A histidine on a short helix marks the binding site on MopA, a molybdenum-pterin-binding protein from Marinomonas. Near it run strands rich in nonpolar side chains, and a 77-residue minibinder is modeled against this surface. All the structures and binding effects described here are computed predictions, with no laboratory measurement behind them.

Target sequence: MSTSARNQFNAIIRTLNDGAVNSEVILDIGAEQSLVAIITQASRKSHDLKVGQTCTALIKASSVILSSDTKITTSARNKLVGTISTIETGAVNSDITLDIGGGLRVSAVVTNASTQALGLAVGNSACALFKAPSVILMVS

Starting binder sequence: GYEVLYRDDDRLELRAEFNGKRYFIYEKDSAFILIMENGKPTTIILGLPEDSTTDKVSLDQLEDNLDEILEYVDENN

Folding the sequences together gives this model.
Amino acid sequence: MSTSARNQFNAIIRTLNDGAVNSEVILDIGAEQSLVAIITQASRKSHDLKVGQTCTALIKASSVILSSDTKITTSARNKLVGTISTIETGAVNSDITLDIGGGLRVSAVVTNASTQALGLAVGNSACALFKAPSVILMVS
Amino acid sequence: GYEVLYRDDDRLELRAEFNGKRYFIYEKDSAFILIMENGKPTTIILGLPEDSTTDKVSLDQLEDNLDEILEYVDENN
């Protein structure tokens, strides 16, 4: 049996910032954590996204970058700090899950070489990074 | 995977199968609408790539995330 690794968060839209061609969406996911998505302004308007609306934020695990430096700053708008809770090692890649508090978890699929080079181990601190366009919003 | 049912400059319609169920996906208003057979529609709003010169979503972005999208919808219907 094969399943895709994915991250999903129940979210509430906190902020909508419209630009000329895009809209920035700030999402509350609980545990005092937030995510940033960037979508087309046309999508925001046509589907009538509003502050206070619930949605699901979905990010595939292979889009998540891990760093052992929880203080790192990058151009990725999304950073979730946590503790590594599981590492499942495959032939080439590992599936690594972080506990980020409040019962929330985030998973990344990274190469085994990266896991070794960064010294990633269960119990260690790390952060998950991903770009705003990698966040998919799902509204039912 | 998926099968393209129809495509032109303004319209894209797809069929996918996941976990024994059929899904229809079509572009509407700069998003994709995904409908499981006999299910409620789900609006899928994809991110805008940083170097995009268009406000249209692309099949490539949908493809990159399709398995994750279908798994989510299957688990929540």
């Amino acid at each position: 049996m094969s399943t895709s690794a994915r991250n999903q968060f129940n979210a509430i839209i906190r902020t909508l910032n419209d630009g000329a061609v895009n809209s920035e969406v700030i999402l509350d996911i609980g545990a005092e954590q937030s995510l940033v998505a960037i979508i087309t302004q046309a999508s925001r308007k046509s589907h009538d996204l509003k502050v206070g609306q619930t949605c699901t934020a979905l990010i595939k695990a292979s889009s998540v970058i891990l760093s052992s430096d929880t203080k790192i700053t990058t151009s990725a708008r999304n950073k979730l700090v946590g503790t590594i809770s599981t590492i499942e090692t495959g032939a080439v890649n590992s599936d690594i899950t972080l506990d980020i508090g409040g019962g929330l978890r985030v998973s990344a699929v990274v190469t085994n070489a990266s896991t070794q080079a960064l010294g990633l181990a269960v119990g260690n601190s790390a952060c998950a990074l991903f770009k705003a366009p990698s966040v998919i919003l799902m509204v039912s | 995977g998926y099968e393209v049912l129809y495509r032109d400059d303004d319209r894209l319609e797809l069929r996918a199968e996941f976990n024994g169920k059929r899904y229809f996906i079509y572009e509407k208003d700069s998003a994709f609408i995904l409908i499981m057979e006999n299910g409620k529609p789900t609006t899928i709003i994809l991110g805008l790539p940083e170097d995009s010169t268009t406000d249209k979503v692309s099949l490539d972005q949908l493809e990159d995330n399709l398995d994750e999208i279908l798994e989510y919808v299957d688990e929540n219907n």

At the start, the binder's fifth strand pairs with the backbone of target L137 and V139, beside that histidine, H47. The following loop reaches target I38, and the binder's helix lies across target R6 and K60. Each round alters the parent sequence, meaning the best design so far.

## Round 1: positions 29 and 64

With D to N at position 29 and D to Q at position 64 in place, the target is predicted to be engaged about as well as by the parent sequence. Loop residue 29 still rests against target S46 and H47. The hydrogen bonds from 29 to target H47 and from helix residue 64 to target K60 use the binder's backbone, which may explain why both charges are dispensable. The parent stays.

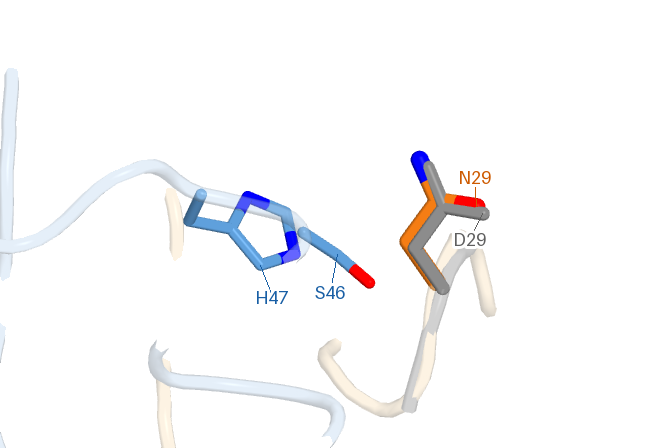
D to N at position 29 beside target S46 and H47, with the old side chain gray, the new one orange and target residues blue. Each close-up shows one of several predicted models, with close polar atoms joined by dashes; the text counts only contacts that most of the models share.

## Round 2: positions 30 and 43

The modeled complex suggests that S to V at position 30 with T to M at position 43 greatly loosens binding. In the parent, loop residue S30 meets target S43, while strand residue T43 touches target H47 and pairs with target V139. The variant cannot be placed reliably on the target, so its contacts offer no explanation. Neither change is kept.

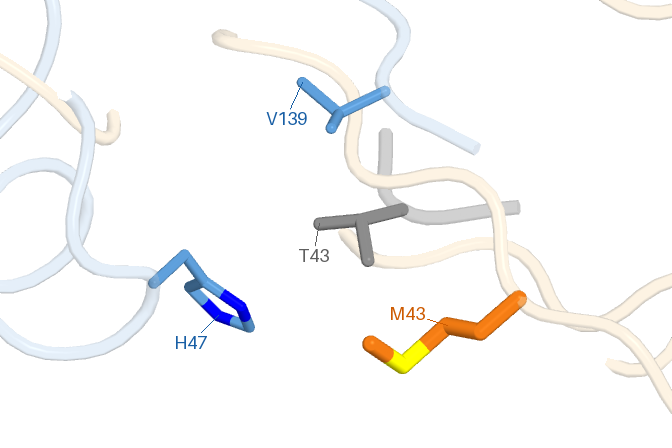
T to M at position 43, overlaid on the parent's pose near target H47 and V139.

## Round 3: positions 48 and 54

Think of L to Q at position 48 plus T to D at position 54 as a predicted upgrade to binding. Loop residue 48 keeps its backbone hydrogen bond with target I38 and extends its packing from target T40 to I38 and I39. Glutamine's polar tip may suit this loop better than leucine, though binder D54 also begins to graze target T40. Both changes carry forward.

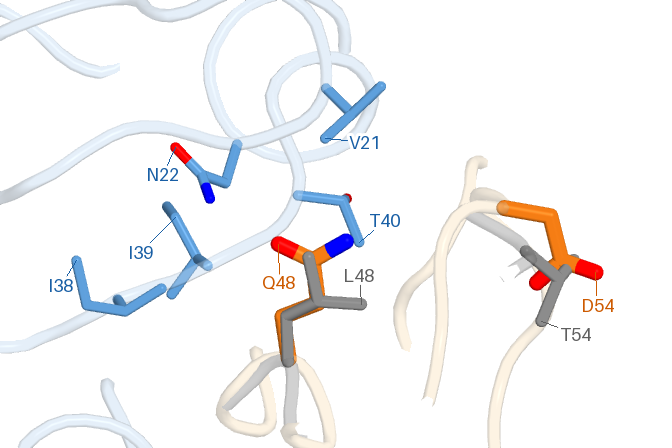
L to Q at position 48 and T to D at position 54, with target V21, N22, I38, I39 and T40.

## Round 4: positions 42 and 45

The variant with T to I at position 42 and I to F at position 45 is expected to gain affinity. On the fifth strand, I45 already touches target I39, H47 and L49, and the phenyl ring adds packing against target S43, L137 and V139, probably filling a mostly nonpolar pocket more completely. Binder I42 offers target M138 a greasier partner and may share the credit. Both join the parent sequence.

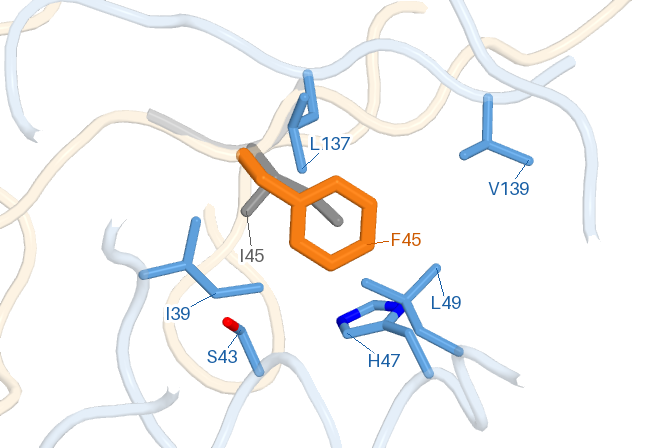
I to F at position 45 among target I39, S43, H47, L49, L137 and V139.

## Round 5: positions 55 and 65

With D to G at position 55 and N to H at position 65, the target is engaged better in the model. Helix residue 65 keeps its contact with target I136, and its new ring also lies against target K60. Loop residue 55 only brushes the target before and after. Added packing, removal of a charge or a freer loop could each contribute, and both changes are retained.

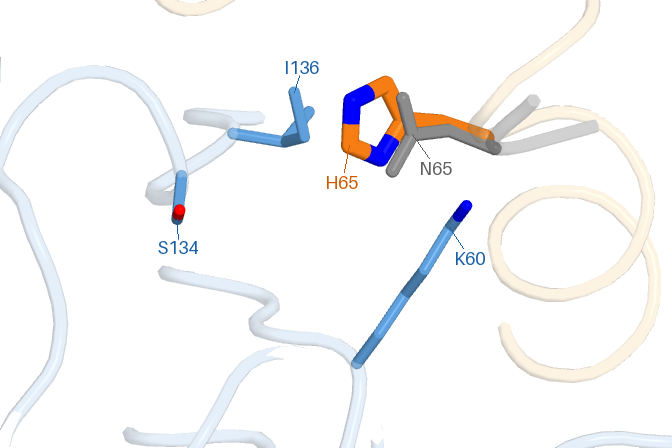
N to H at position 65 near target K60, S134 and I136.

## Round 6: positions 30 and 47

Modeling suggests that S to N at position 30 with G to F at position 47 sharply weakens binding. Binder N30 gains a backbone hydrogen bond to target T40, and F47 presses on target I38 and P133, which glycine only skims. However, binder Q48 loses its backbone pairing with target I38. The ring seems to displace the loop, despite new bonds nearby, and the parent stands.

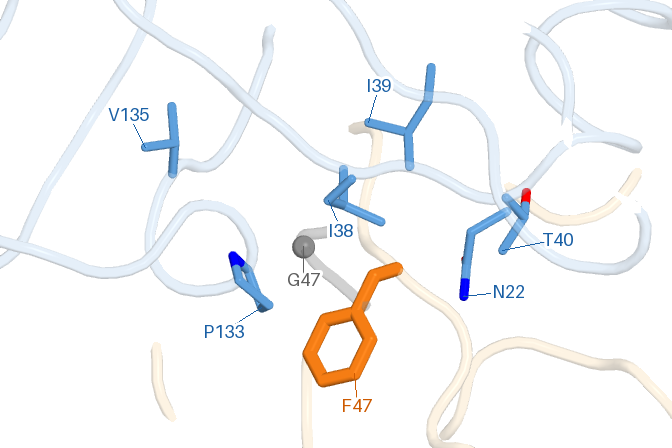
G to F at position 47, with target I38, P133 and their neighbors.

## Round 7: positions 29 and 52

Read D to Y at position 29 plus S to Q at position 52 as a large downgrade to predicted binding. Tyrosine gives up the packing against target S46, and neighboring binder K28 stops leaning on target H47, so the ring may be too bulky for this turn. Loop residue 52 makes only glancing contact in either form. The pair is dropped.

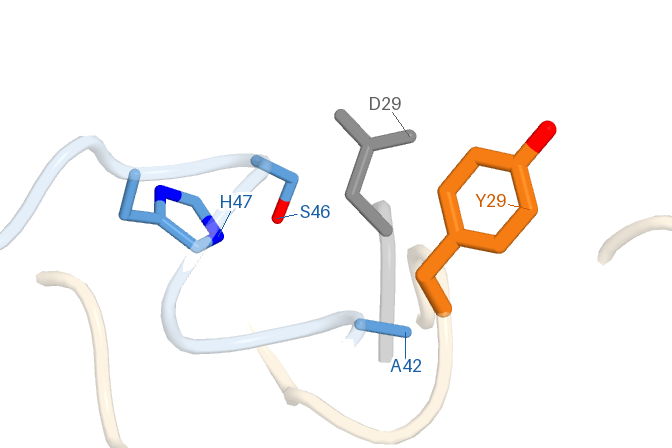
D to Y at position 29 near target A42, S46 and H47.

## Round 8: positions 56 and 73

The variant carrying K to F at position 56 and V to W at position 73 is predicted to lose much of its affinity. Loop residue 56 scarcely reaches target T40 either way, and helix residue 73 trades a faint contact with target M138 for one with target S140. These contacts do not explain the loss. The parent is unchanged.

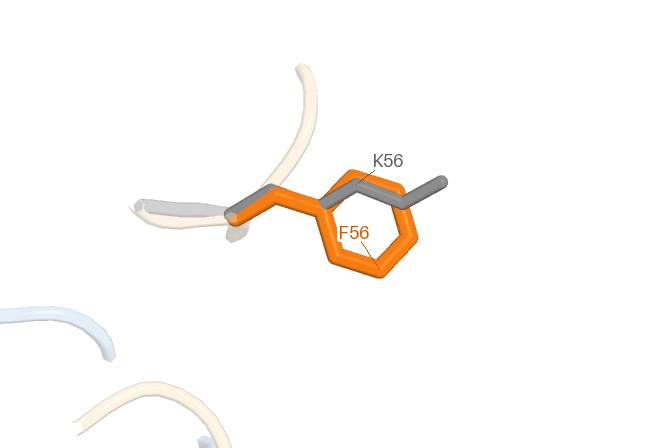
K to F at position 56, with no target residue close enough to draw.

## Round 9: positions 45 and 71

With F to H at position 45 and E to M at position 71 in place, modeled binding is far worse than the parent's. Histidine hydrogen-bonds to target S43 but no longer packs against target L137 and V139, plausibly a poor trade in a greasy pocket. On the helix, methionine still touches target R6 but cannot form glutamate's salt bridge. Either loss could matter, and both changes are discarded.

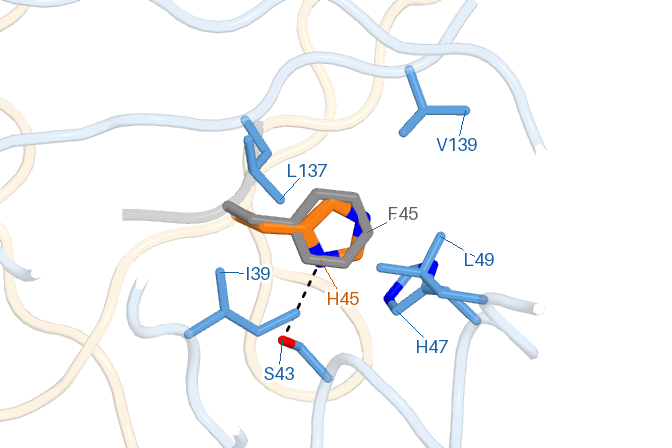
F to H at position 45 among target I39, S43, H47, L49, L137 and V139.

## Round 10: positions 29 and 47

The computed complex indicates that D to T at position 29 with G to I at position 47 loosens binding severely. Binder T29 keeps its contact with target S46 and adds target A42. Binder I47 meets target I38 and P133, while Q48 loses its backbone bond to target I38 and its packing against target I39 and T40. The echo of round 6 suggests that this loop needs glycine's small size or flexibility. The parent remains.

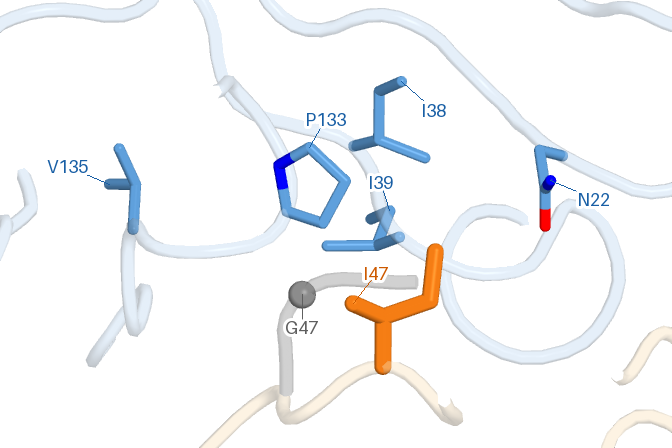
G to I at position 47 beside target N22, I38, I39, P133 and V135.

## Round 11: positions 43 and 68

Think of T to I at position 43 plus E to W at position 68 as a downgrade to computed binding. Residue 43 keeps its contacts. On the helix, tryptophan reaches beyond target R6 and K60 to L58, I59 and I136, but binder Y72 loses its hydrogen bond to target T56. Broader contact may not repay that loss and the removal of an acid between basic residues. Neither change advances.

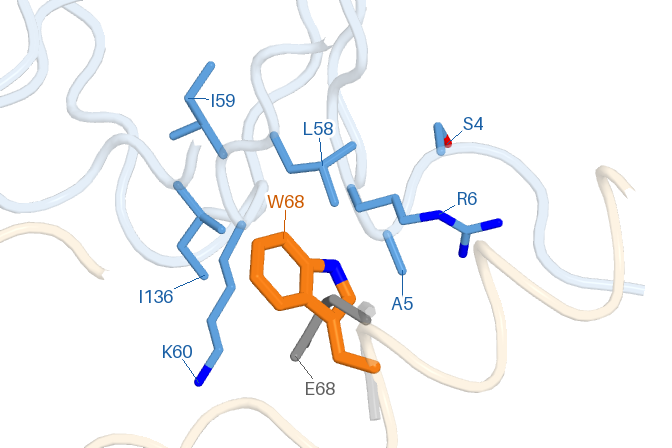
E to W at position 68, with target residues including R6, L58, I59, K60 and I136.

## Round 12: positions 55 and 73

Expect the variant with G to E at position 55 and V to I at position 73 to lose a great deal of affinity. Binder E55 only grazes the target, and I73 loses valine's light touch on target M138. Elsewhere, binder K28 and S30 stop packing against target H47 and T40, respectively. An acid at 55 may be unfavorable, consistent with round 5, but the contacts leave the cause unclear. The parent is kept.

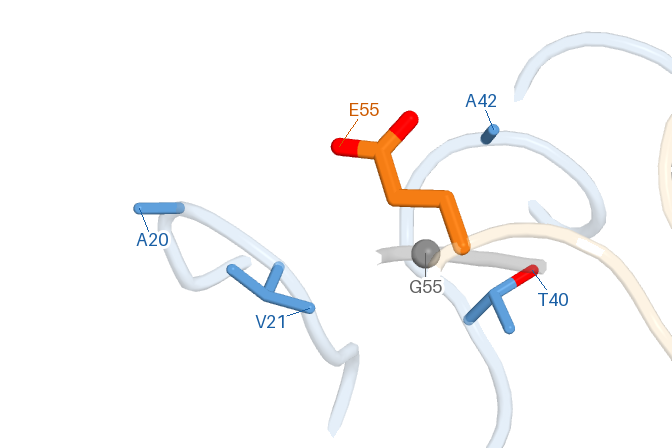
G to E at position 55 near target A20, V21, T40 and A42.

## Round 13: positions 43 and 65

With T to V at position 43 and H to D at position 65, the target is predicted to be held less well. Valine preserves threonine's contacts, while aspartate stays against target I136 and replaces packing on target K60 with a salt bridge. That charge pair apparently fails to offset losing the histidine ring, the threonine hydroxyl or both. The variant is set aside.

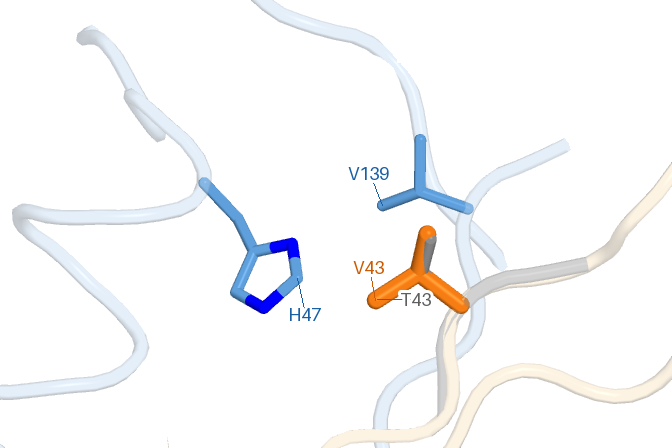
T to V at position 43 beside target H47 and V139.

## Round 14: positions 33 and 44

The model suggests that I to M at position 33 with I to K at position 44 drastically loosens binding. In the parent, I33 on the fourth strand hardly meets target H47, while I44 rests on target M138. A charge in that nonpolar contact could be costly, but the variant has no dependable pose to confirm this. Both isoleucines stay.

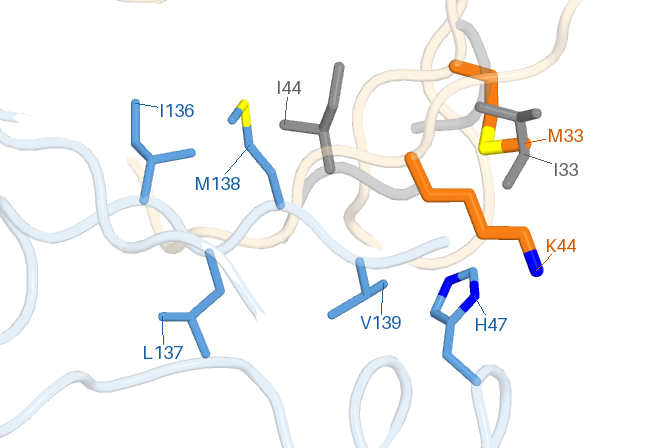
I to K at position 44 and I to M at position 33, with target H47 and I136 through V139.

## Round 15: positions 45 and 68

Regard F to V at position 45 plus E to K at position 68 as a major predicted downgrade. Valine keeps the backbone bond with target L137 but packs only against target I39, probably leaving the pocket underfilled. Lysine loses contact with target K60 and puts a positive charge beside target R6, where repulsion is likely. Neither is adopted.

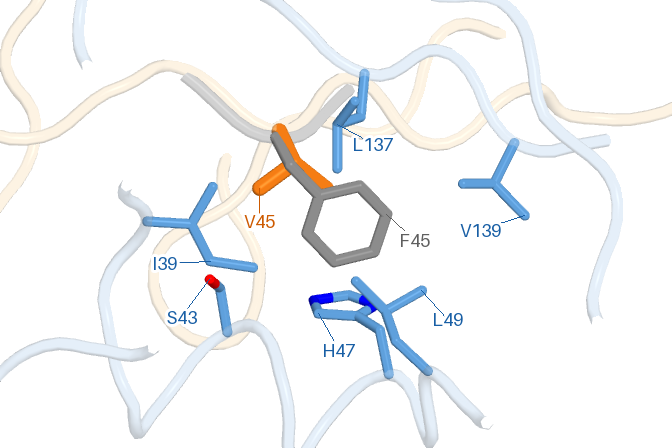
F to V at position 45 among target I39, S43, H47, L49, L137 and V139.

## Round 16: positions 48 and 53

The variant with Q to M at position 48 and T to Y at position 53 is expected to lose affinity. Methionine keeps the backbone bond and adds packing against target V21, N22 and I38, while loop residue 53 still just brushes target V21. The contacts show no clear cause, although a preference for polarity at 48 would also fit round 3. The parent holds.

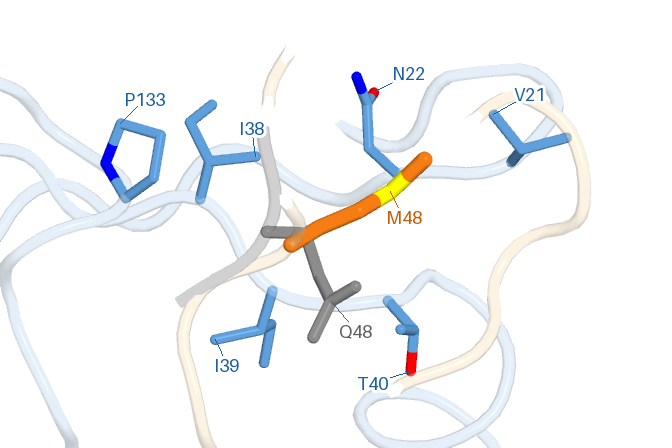
Q to M at position 48 near target V21, N22, I38, I39, T40 and P133.

## What the target asks of a binder

The best design is the parent sequence from round 5, carrying I42, F45, Q48, D54, G55 and H65. It is predicted to bind far better than the start, with a confidently modeled interface.

Final binder sequence: GYEVLYRDDDRLELRAEFNGKRYFIYEKDSAFILIMENGKPITIFLGQPEDSTDGKVSLDQLEDHLDEILEYVDENN

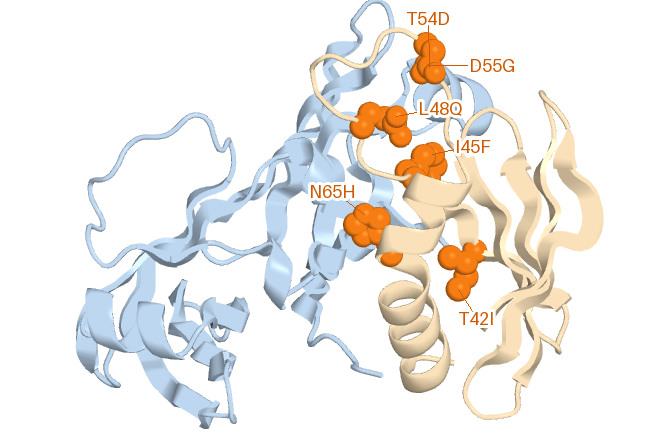
The whole final complex, with the target pale blue, the binder pale orange and side chains that differ from the start as orange spheres.

Because the changes come in pairs, preferences at single positions are inferences. The predictions favor a binder strand paired with target L137 and V139, with a large nonpolar ring at 45 beside target H47, threonine at 43, and nonpolar side chains at 42 and 44 against target M138. In the following loop, they favor glycine at 47 and 55, and glutamine at 48 with its backbone bonded to target I38. Along the binder's helix, they favor H65 against target K60 and I136, Y72 bonded to target T56, and acids at 68, 71 and 75 around target R6.

They disfavor bulk at 47, a small or polar residue at 45, and positive charge at 44 or 68. Extra contacts are best sought where they leave the existing backbone pairing intact.